Replacements in a nanobody against a Chlamydiia phospholipase D

The starting design was a nanobody seated on phospholipase D from a Chlamydiia bacterium, with its CDRs and part of its framework against the target. Structures and binding effects alike were computed, and however plausible, none was measured.

Target sequence: MKLIALLIISAFLSAAEVQTYMSPSENVEKALVDAIQNEKKGIKVAIYTFTNKRIAKALVDAKNRGVAVEVLVDPFSVKLGGAVSTLLDADVPVYVYIPEGKNCWTSILHHKFCLFEEMKGVWTGSYNFTYKAENSNSENAVLITGDEAGYQKFDNEFNTLKSNRTEVVTKKEKTPTIKGND

Starting nanobody: QVQLQESGGGLVQAGGSLRLSCTTSGLIDLIYATSWFRQAPGEEREFVGAIHVIVGVIDYADSVKGRFTISRDNAKNTFYLQMNSLKTEDTAVYYCAARLYDPSGSGGSPQYWGQGTQVTVSS

Predicted starting complex, target first:
Amino acid sequence: MKLIALLIISAFLSAAEVQTYMSPSENVEKALVDAIQNEKKGIKVAIYTFTNKRIAKALVDAKNRGVAVEVLVDPFSVKLGGAVSTLLDADVPVYVYIPEGKNCWTSILHHKFCLFEEMKGVWTGSYNFTYKAENSNSENAVLITGDEAGYQKFDNEFNTLKSNRTEVVTKKEKTPTIKGND
Amino acid sequence: QVQLQESGGGLVQAGGSLRLSCTTSGLIDLIYATSWFRQAPGEEREFVGAIHVIVGVIDYADSVKGRFTISRDNAKNTFYLQMNSLKTEDTAVYYCAARLYDPSGSGGSPQYWGQGTQVTVSS
């Protein structure tokens, strides 16, 4: 009874863990790639700027292992091209966030988070998936595990954004363009 | 830095048509969206419509849907507001605006405005 109660209290007191990373002094890219490599069920990514090809390759490798991978980006990442093209070449679903109405004037998808379904992990912070975020900008990232309510809140956010006005990015059509006179 | 210059304003009868032009120059490769706004005397500036440059999606204010069309000429770095079935309520100074990507990722994207062009719709 007392030992079981102590174990229950201990598990309850340690329900959430946070691993922290700082760039450029630490290898944040490796930490994120390791988290992606360890996930066995599903990965959801919401990211403003995605140019880092090692992170893109890790997501492709996860898809090839049978992990469900979905990526939601700002139009800026589609303009930049390289990592999004890598994902599309491997048939990873990529969605682009499109603000409605006057929000085109004021809004962007500024998230920088990943969700790891099996570990119920939330990766978040200031770290864009870019060479600059790894090597020159001062950035932070955290991996939060053991917080089911927090995980669900981020998952709801991802699903809400995906169900709102988004376009599926495809290799055949390329990025839709406004060519009113062409 | 982006510069914007409107042209094509003037006087037009109700039911008529008018096309506004906005020529862009400078760091135009960083443009995220281009927009039209309007301001009647004593009113706040009102959103008319916008183009998301990369993805090509166009949005309109409800008050102008079906009457106004936004388009772009890639060769001239110019975008247009075609205004059909004009009403006296459309009388305003029309502004074009550009919003740039913020490469820092702060979300405080730089915004640039034209000087405005007067549109007057008479009955």

Numbering is sequential along each chain, with no antibody scheme. The binder's Phe37, Ala97, Arg99, Gln111 and Trp113 gathered around the target's Trp105. CDR2 lay across target Ile98 to Gly101, while CDR3 reached the short target helix carrying Phe76 and Lys79. Each round made replacements in the baseline, the best design up to that point.

1. The D59L+Y101N+Q111Y variant showed far poorer predicted binding. Binder Asp59 had paired with target Arg165 and hydrogen-bonded to the target's Gly101 backbone, binder Tyr101 had rested on target Phe76 and Lys79, and Gln111 on target Trp105. Leucine cannot form a salt bridge and asparagine offers little nonpolar surface, but the variant could not be placed reliably, and no single replacement could be blamed.

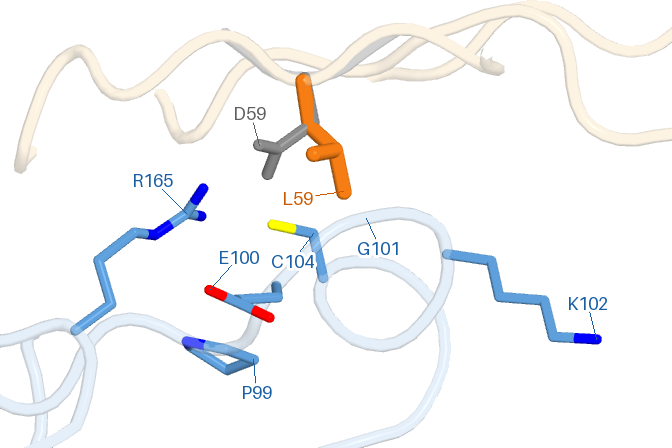
D59L, laid onto the earlier pose, near target Gly101 and Arg165, with the old side chain gray, the new one orange and target residues blue. Only one of the repeated predictions is pictured each time, with dashes for its possible hydrogen bonds; the discussion ignores those that don't recur across predictions.

2. Predicted binding, given I54V, stayed about level, and the baseline stood. This CDR2 side chain, shorter by a methyl group, moved from target Lys79 to neighboring Val78. The helix apparently accommodated either branched nonpolar residue.

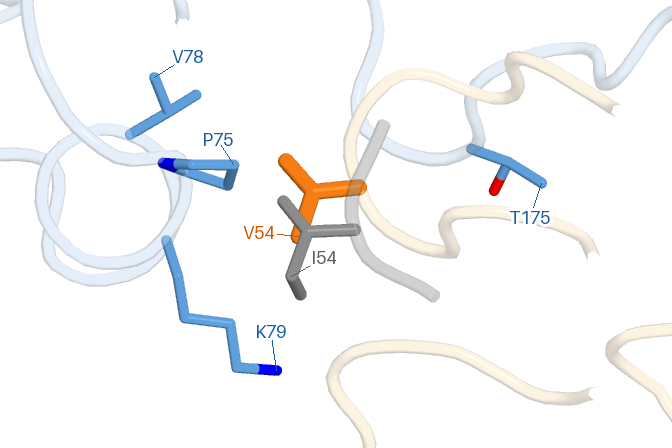
I54V beside target Val78 and Lys79.

3. A98M+Y101M+Q111L was predicted to associate about as readily as the baseline and was not kept. Binder Met101 still covered target Phe76 and Lys79, and Leu111 still leaned on target Trp105, which position 98 only grazed before and after. Nonpolar side chains seemed able to stand in at these contacts, although opposing effects could have cancelled.

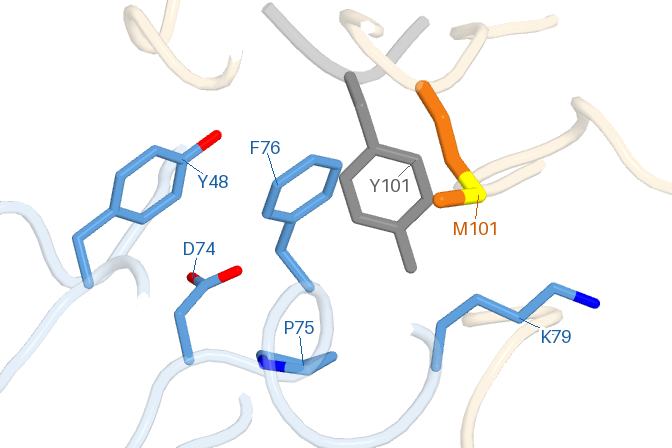
Y101M beside target Pro75, Phe76 and Lys79.

4. Y101H seemed to hurt predicted binding, and the tyrosine stayed. Its ring had lain against target Phe76 and Lys79, whereas the histidine variant found no dependable pose. A smaller, more polar ring probably suited the greasy surface of a phenyl group and a lysine stem less well.

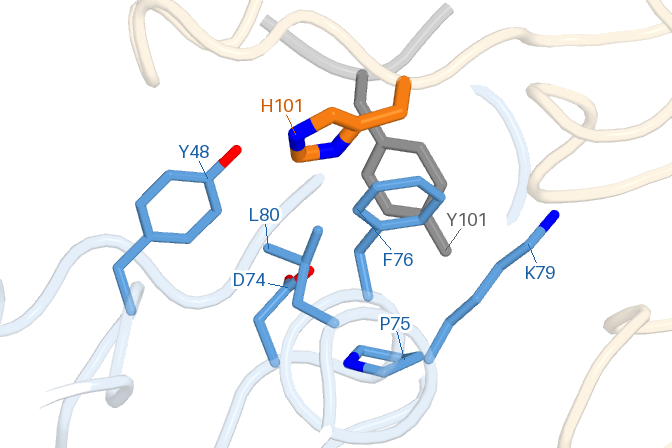
Y101H beside target Phe76, Lys79 and Leu80.

5. When T34L+Q111R was introduced, predicted binding improved, and this became the baseline. Binder Arg111 kept the glutamine's contact with target Trp105 and added a hydrogen bond to its backbone, as suits a long side chain tipped with donors. Position 34 in CDR1 made no lasting target contact either way, but an indirect contribution could not be excluded.

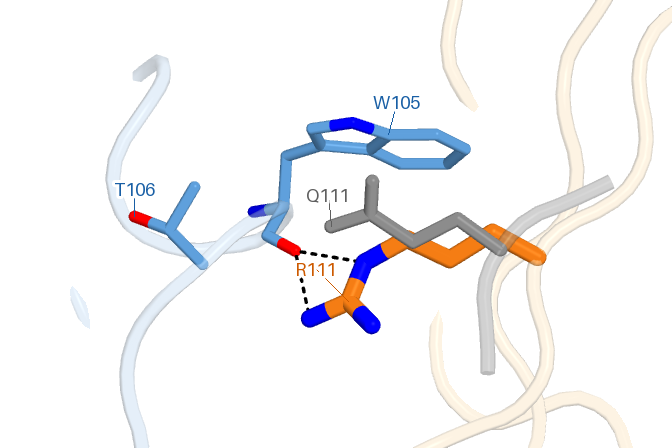
Q111R beside target Trp105 and Thr106.

6. Y32L+Y101F was judged likely to be very detrimental to binding and was dropped. Binder residue 32 moved from target Pro75 to Lys79. Phe101 touched only target Phe76, where the tyrosine had by now spanned Pro75, Phe76 and Lys79. Thinner coverage of this helix may explain the loss, which could not be divided between the replacements.

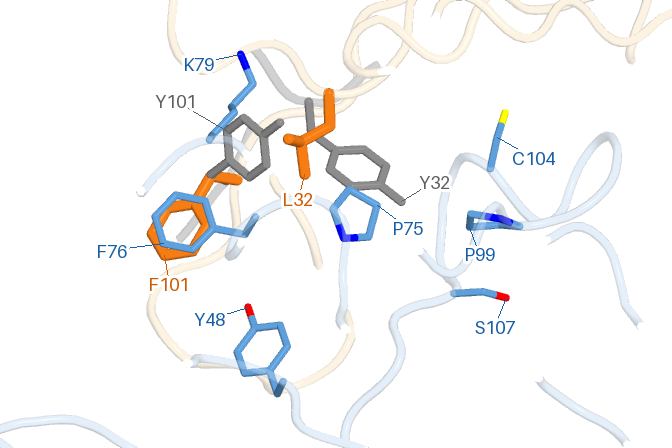
Y101F and Y32L among target Pro75, Phe76, Lys79 and Pro99.

7. The G107V variant showed poorer predicted binding and was set aside. Neither residue at this CDR3 position held a steady target contact, so the contacts gave no explanation. Valine may have restricted a backbone shape that glycine allowed.

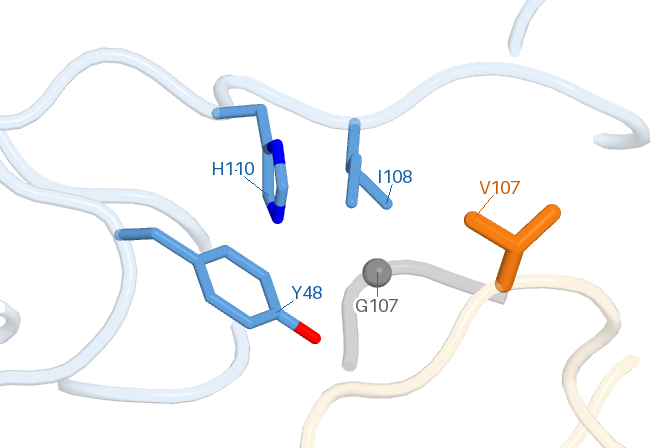
G107V near target Tyr48, Ile108 and His110.

8. Predicted binding, given G105Y+R111S, dropped, leaving the baseline in place. Binder Ser111 lost both the packing and the backbone hydrogen bond that arginine had made with target Trp105, presumably being too short. Binder Tyr105 merely brushed target Tyr48, as the glycine had. The pose also shifted, drawing binder His52 away from target Ile98 and Pro99.

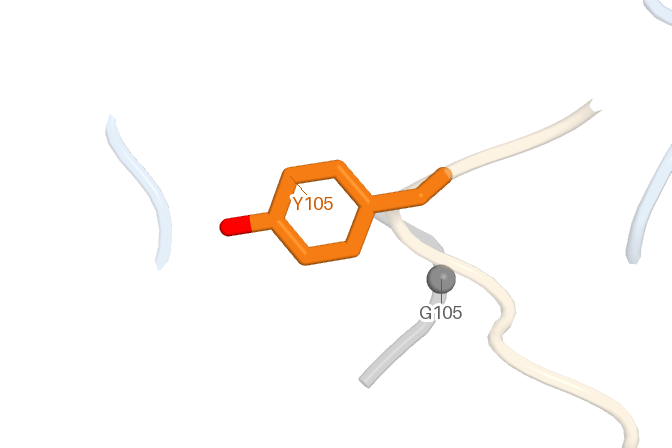
G105Y, with the old binder laid onto the new pose and no target residue near enough to draw.

9. L30E was predicted to associate more readily than the baseline and replaced it. The CDR1 leucine had made no persistent target contact, but glutamate formed a salt bridge with target Lys79, while the backbone of binder Asp29 gave up its hydrogen bond to that lysine. Putting an acid within reach of this positive charge plausibly accounted for the gain.

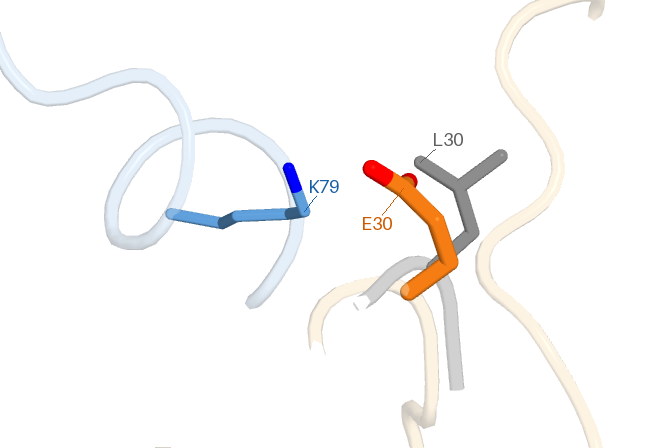
L30E beside target Lys79.

10. Y32L+D102P+P103S seemed to hurt predicted binding and was not kept. Binder Tyr32 had covered target Pro75, Pro99 and Cys104, of which leucine retained only Pro75. In CDR3, Pro102 took over from Pro103 against target Phe76, but the pose moved and backbone hydrogen bonds to target Tyr48 and His110 disappeared. Relocating a proline may have reshaped the loop.

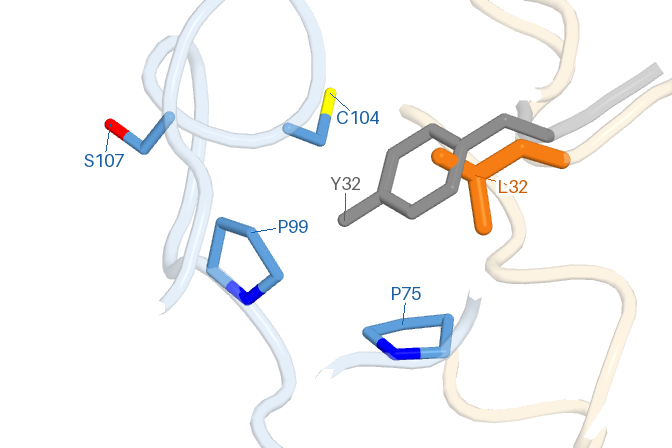
Y32L among target Pro75, Pro99 and Cys104.

11. When R99P+G105E was introduced, predicted binding weakened, and the baseline stood. Binder Arg99 had hydrogen-bonded to the target backbone at Cys104 and Ser107. Proline, which has no donor, only rested on target Trp105. Binder Glu105 lost the glycine's backbone bond to target His110, and the nanobody shifted. Either loss could have contributed.

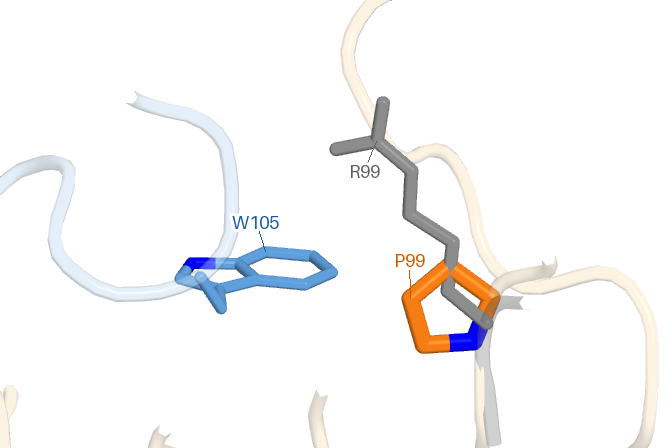
R99P beside target Trp105, with the old binder laid onto the new pose.

12. G105E+Y112L was judged likely detrimental to binding and was dropped. Binder Glu105 now hydrogen-bonded to target Thr130 instead of His110, while position 112 remained at the fringe of target Trp105. Neighboring CDR3 contacts with target Tyr48 and Phe76 vanished, suggesting that the new bond did not pay for disturbing the loop.

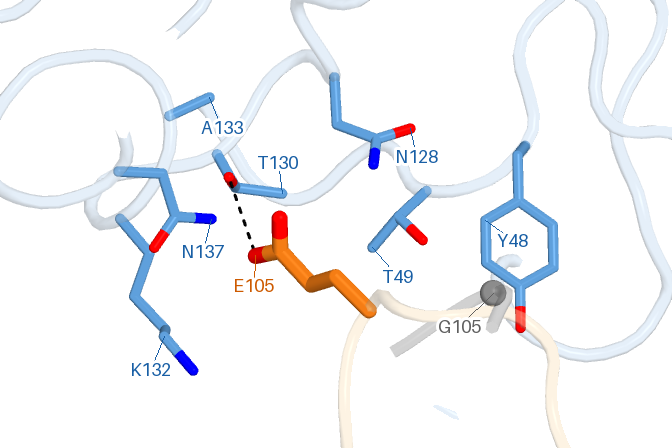
G105E near target Tyr48, Asn128 and Thr130, with the old binder laid onto the new pose.

13. The S35Y variant showed far poorer predicted binding and was discarded. The small binder serine had just skimmed target Cys104 and Trp105. Tyrosine pressed on Trp105 and hydrogen-bonded to its backbone, but the pose shifted, parting binder Phe37 from that tryptophan and Glu30 from target Lys79. The ring probably occupied space the tryptophan needed.

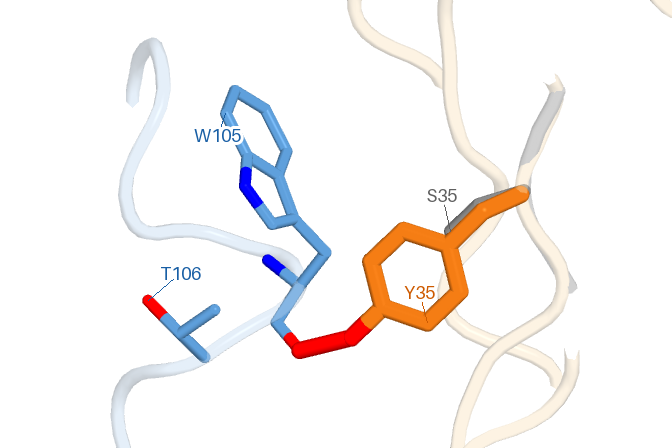
S35Y beside target Trp105 and Thr106, with the old binder laid onto the new pose.

14. Predicted binding, given D29G+S35G, dropped, and the baseline was retained. Both binder positions made only glancing contact before and after, 29 with target Lys79 and 35 with target Trp105. Elsewhere, binder Trp113 left that tryptophan and Tyr32 left target Cys104. The glycines may have loosened CDR1, though the contacts did not settle it.

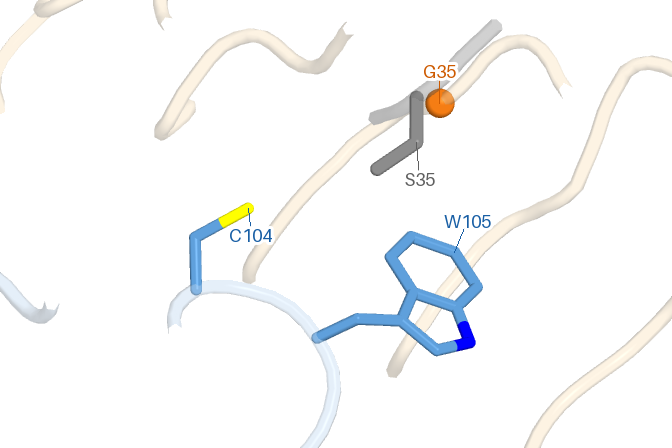
S35G beside target Cys104 and Trp105.

15. Y32R was predicted to associate about as readily as the baseline and was not adopted. The binder's arginine kept target Pro75 and exchanged the ring's packing on target Pro99 and Cys104 for a salt bridge with target Asp74. It looked like an even trade of surface for charge pairing.

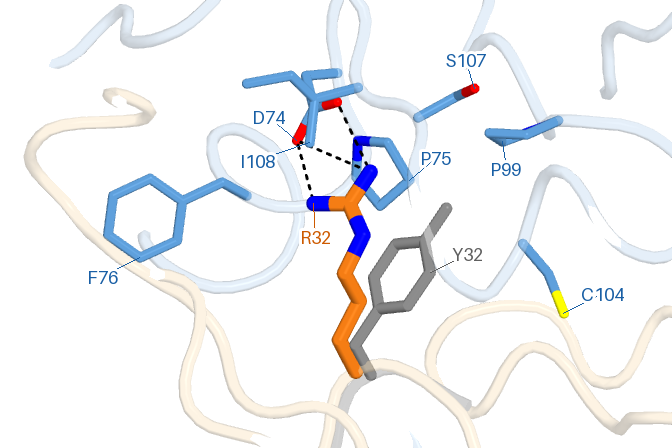
Y32R among target Asp74, Pro75, Pro99 and Cys104.

16. A97I+R99M seemed to hurt predicted binding severely and was dropped. Binder Ile97 lost the alanine's contact with target Trp105. Met99 still touched that ring but could not supply arginine's hydrogen bonds to the target backbone, and the pose moved. As in round 11, those bonds appeared important, though crowding by isoleucine was also possible.

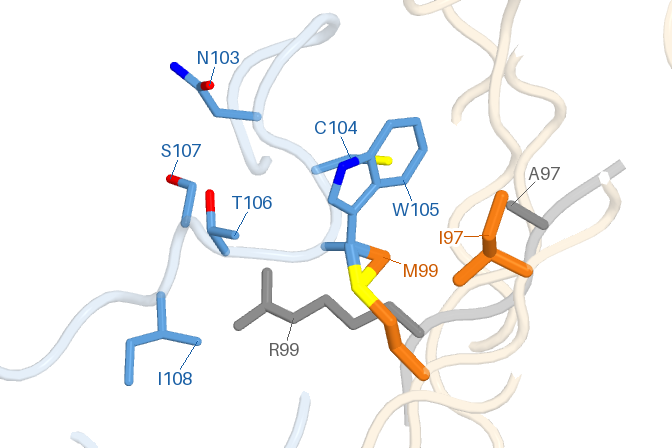
R99M and A97I beside target Cys104, Trp105, Thr106 and Ser107.

17. When Y32R+L100G+Y101W was introduced, predicted binding improved, giving a new baseline. Binder Arg32 again paired with target Asp74, and Trp101 laid a broader ring over the tyrosine's partners, target Pro75, Phe76 and Lys79. Binder position 100 stayed off the target. Binder Phe47 and Ala50 closed on target Cys104, while Glu30 lost its salt bridge. Since Y32R alone had been neutral, the gain presumably required one or both CDR3 replacements.

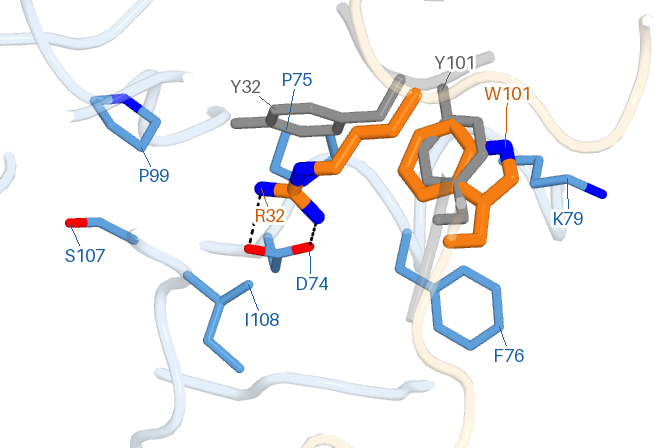
Y32R and Y101W among target Asp74, Pro75, Phe76 and Lys79.

18. D59I+P103Y+Y112P was judged likely to be very detrimental to binding and was not kept. Binder Ile59 gave up the salt bridge with target Arg165 and settled on target Cys104. Binder Tyr103 kept the proline's contact with target Phe76, while Pro112 lost the tyrosine's faint touch on target Trp105. The pose shifted, separating binder Arg32 from target Asp74. The missing acid echoed round 1, but again was not tested alone.

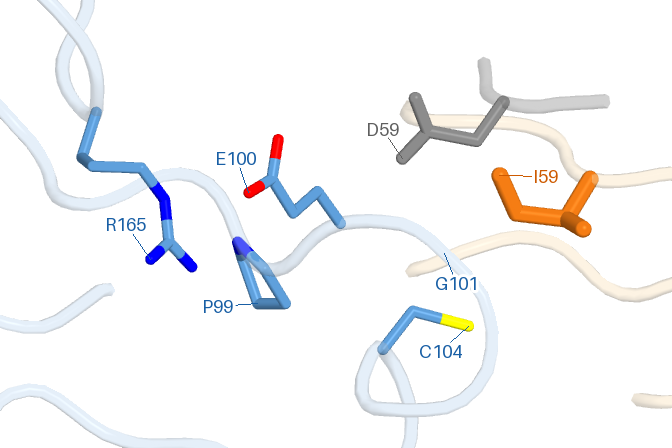
D59I near target Gly101, Cys104 and Arg165.

The best design was that of round 17, carrying L30E+Y32R+T34L+L100G+Y101W+Q111R. It had a confidently modelled interface and was predicted to bind far better than the start.

Final nanobody: QVQLQESGGGLVQAGGSLRLSCTTSGLIDEIRALSWFRQAPGEEREFVGAIHVIVGVIDYADSVKGRFTISRDNAKNTFYLQMNSLKTEDTAVYYCAARGWDPSGSGGSPRYWGQGTQVTVSS

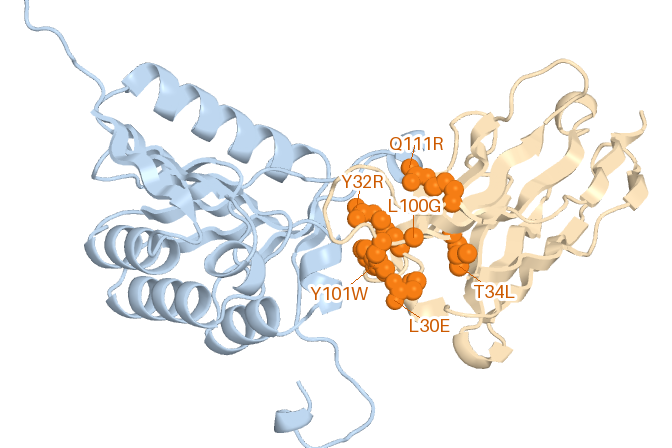
The final complex, with the target pale blue, the binder pale orange and side chains differing from the start as orange spheres.

The predictions favored a binder that enclosed the target's Trp105, with aromatic Phe37 and Trp113 against it, small residues at 35 and 97, and arginines at 99 and 111 bonding to the target backbone. Over target Pro75, Phe76 and Lys79 they favored a broad, largely nonpolar side chain at binder position 101: tryptophan, tyrosine or perhaps methionine. Histidine there was unfavorable, and phenylalanine appeared only in a much weaker combination.

Around that core, they favored an acid at binder position 59 facing target Arg165, tyrosine or arginine at 32, and isoleucine or valine at 54. Glutamate at 30 helped when introduced, although its salt bridge was absent from the final model. They argued against bulk at 35 and valine at 107 and, less directly because other replacements came along, against removing Arg99, Asp59 or Gly105 from the binder or moving the CDR3 proline.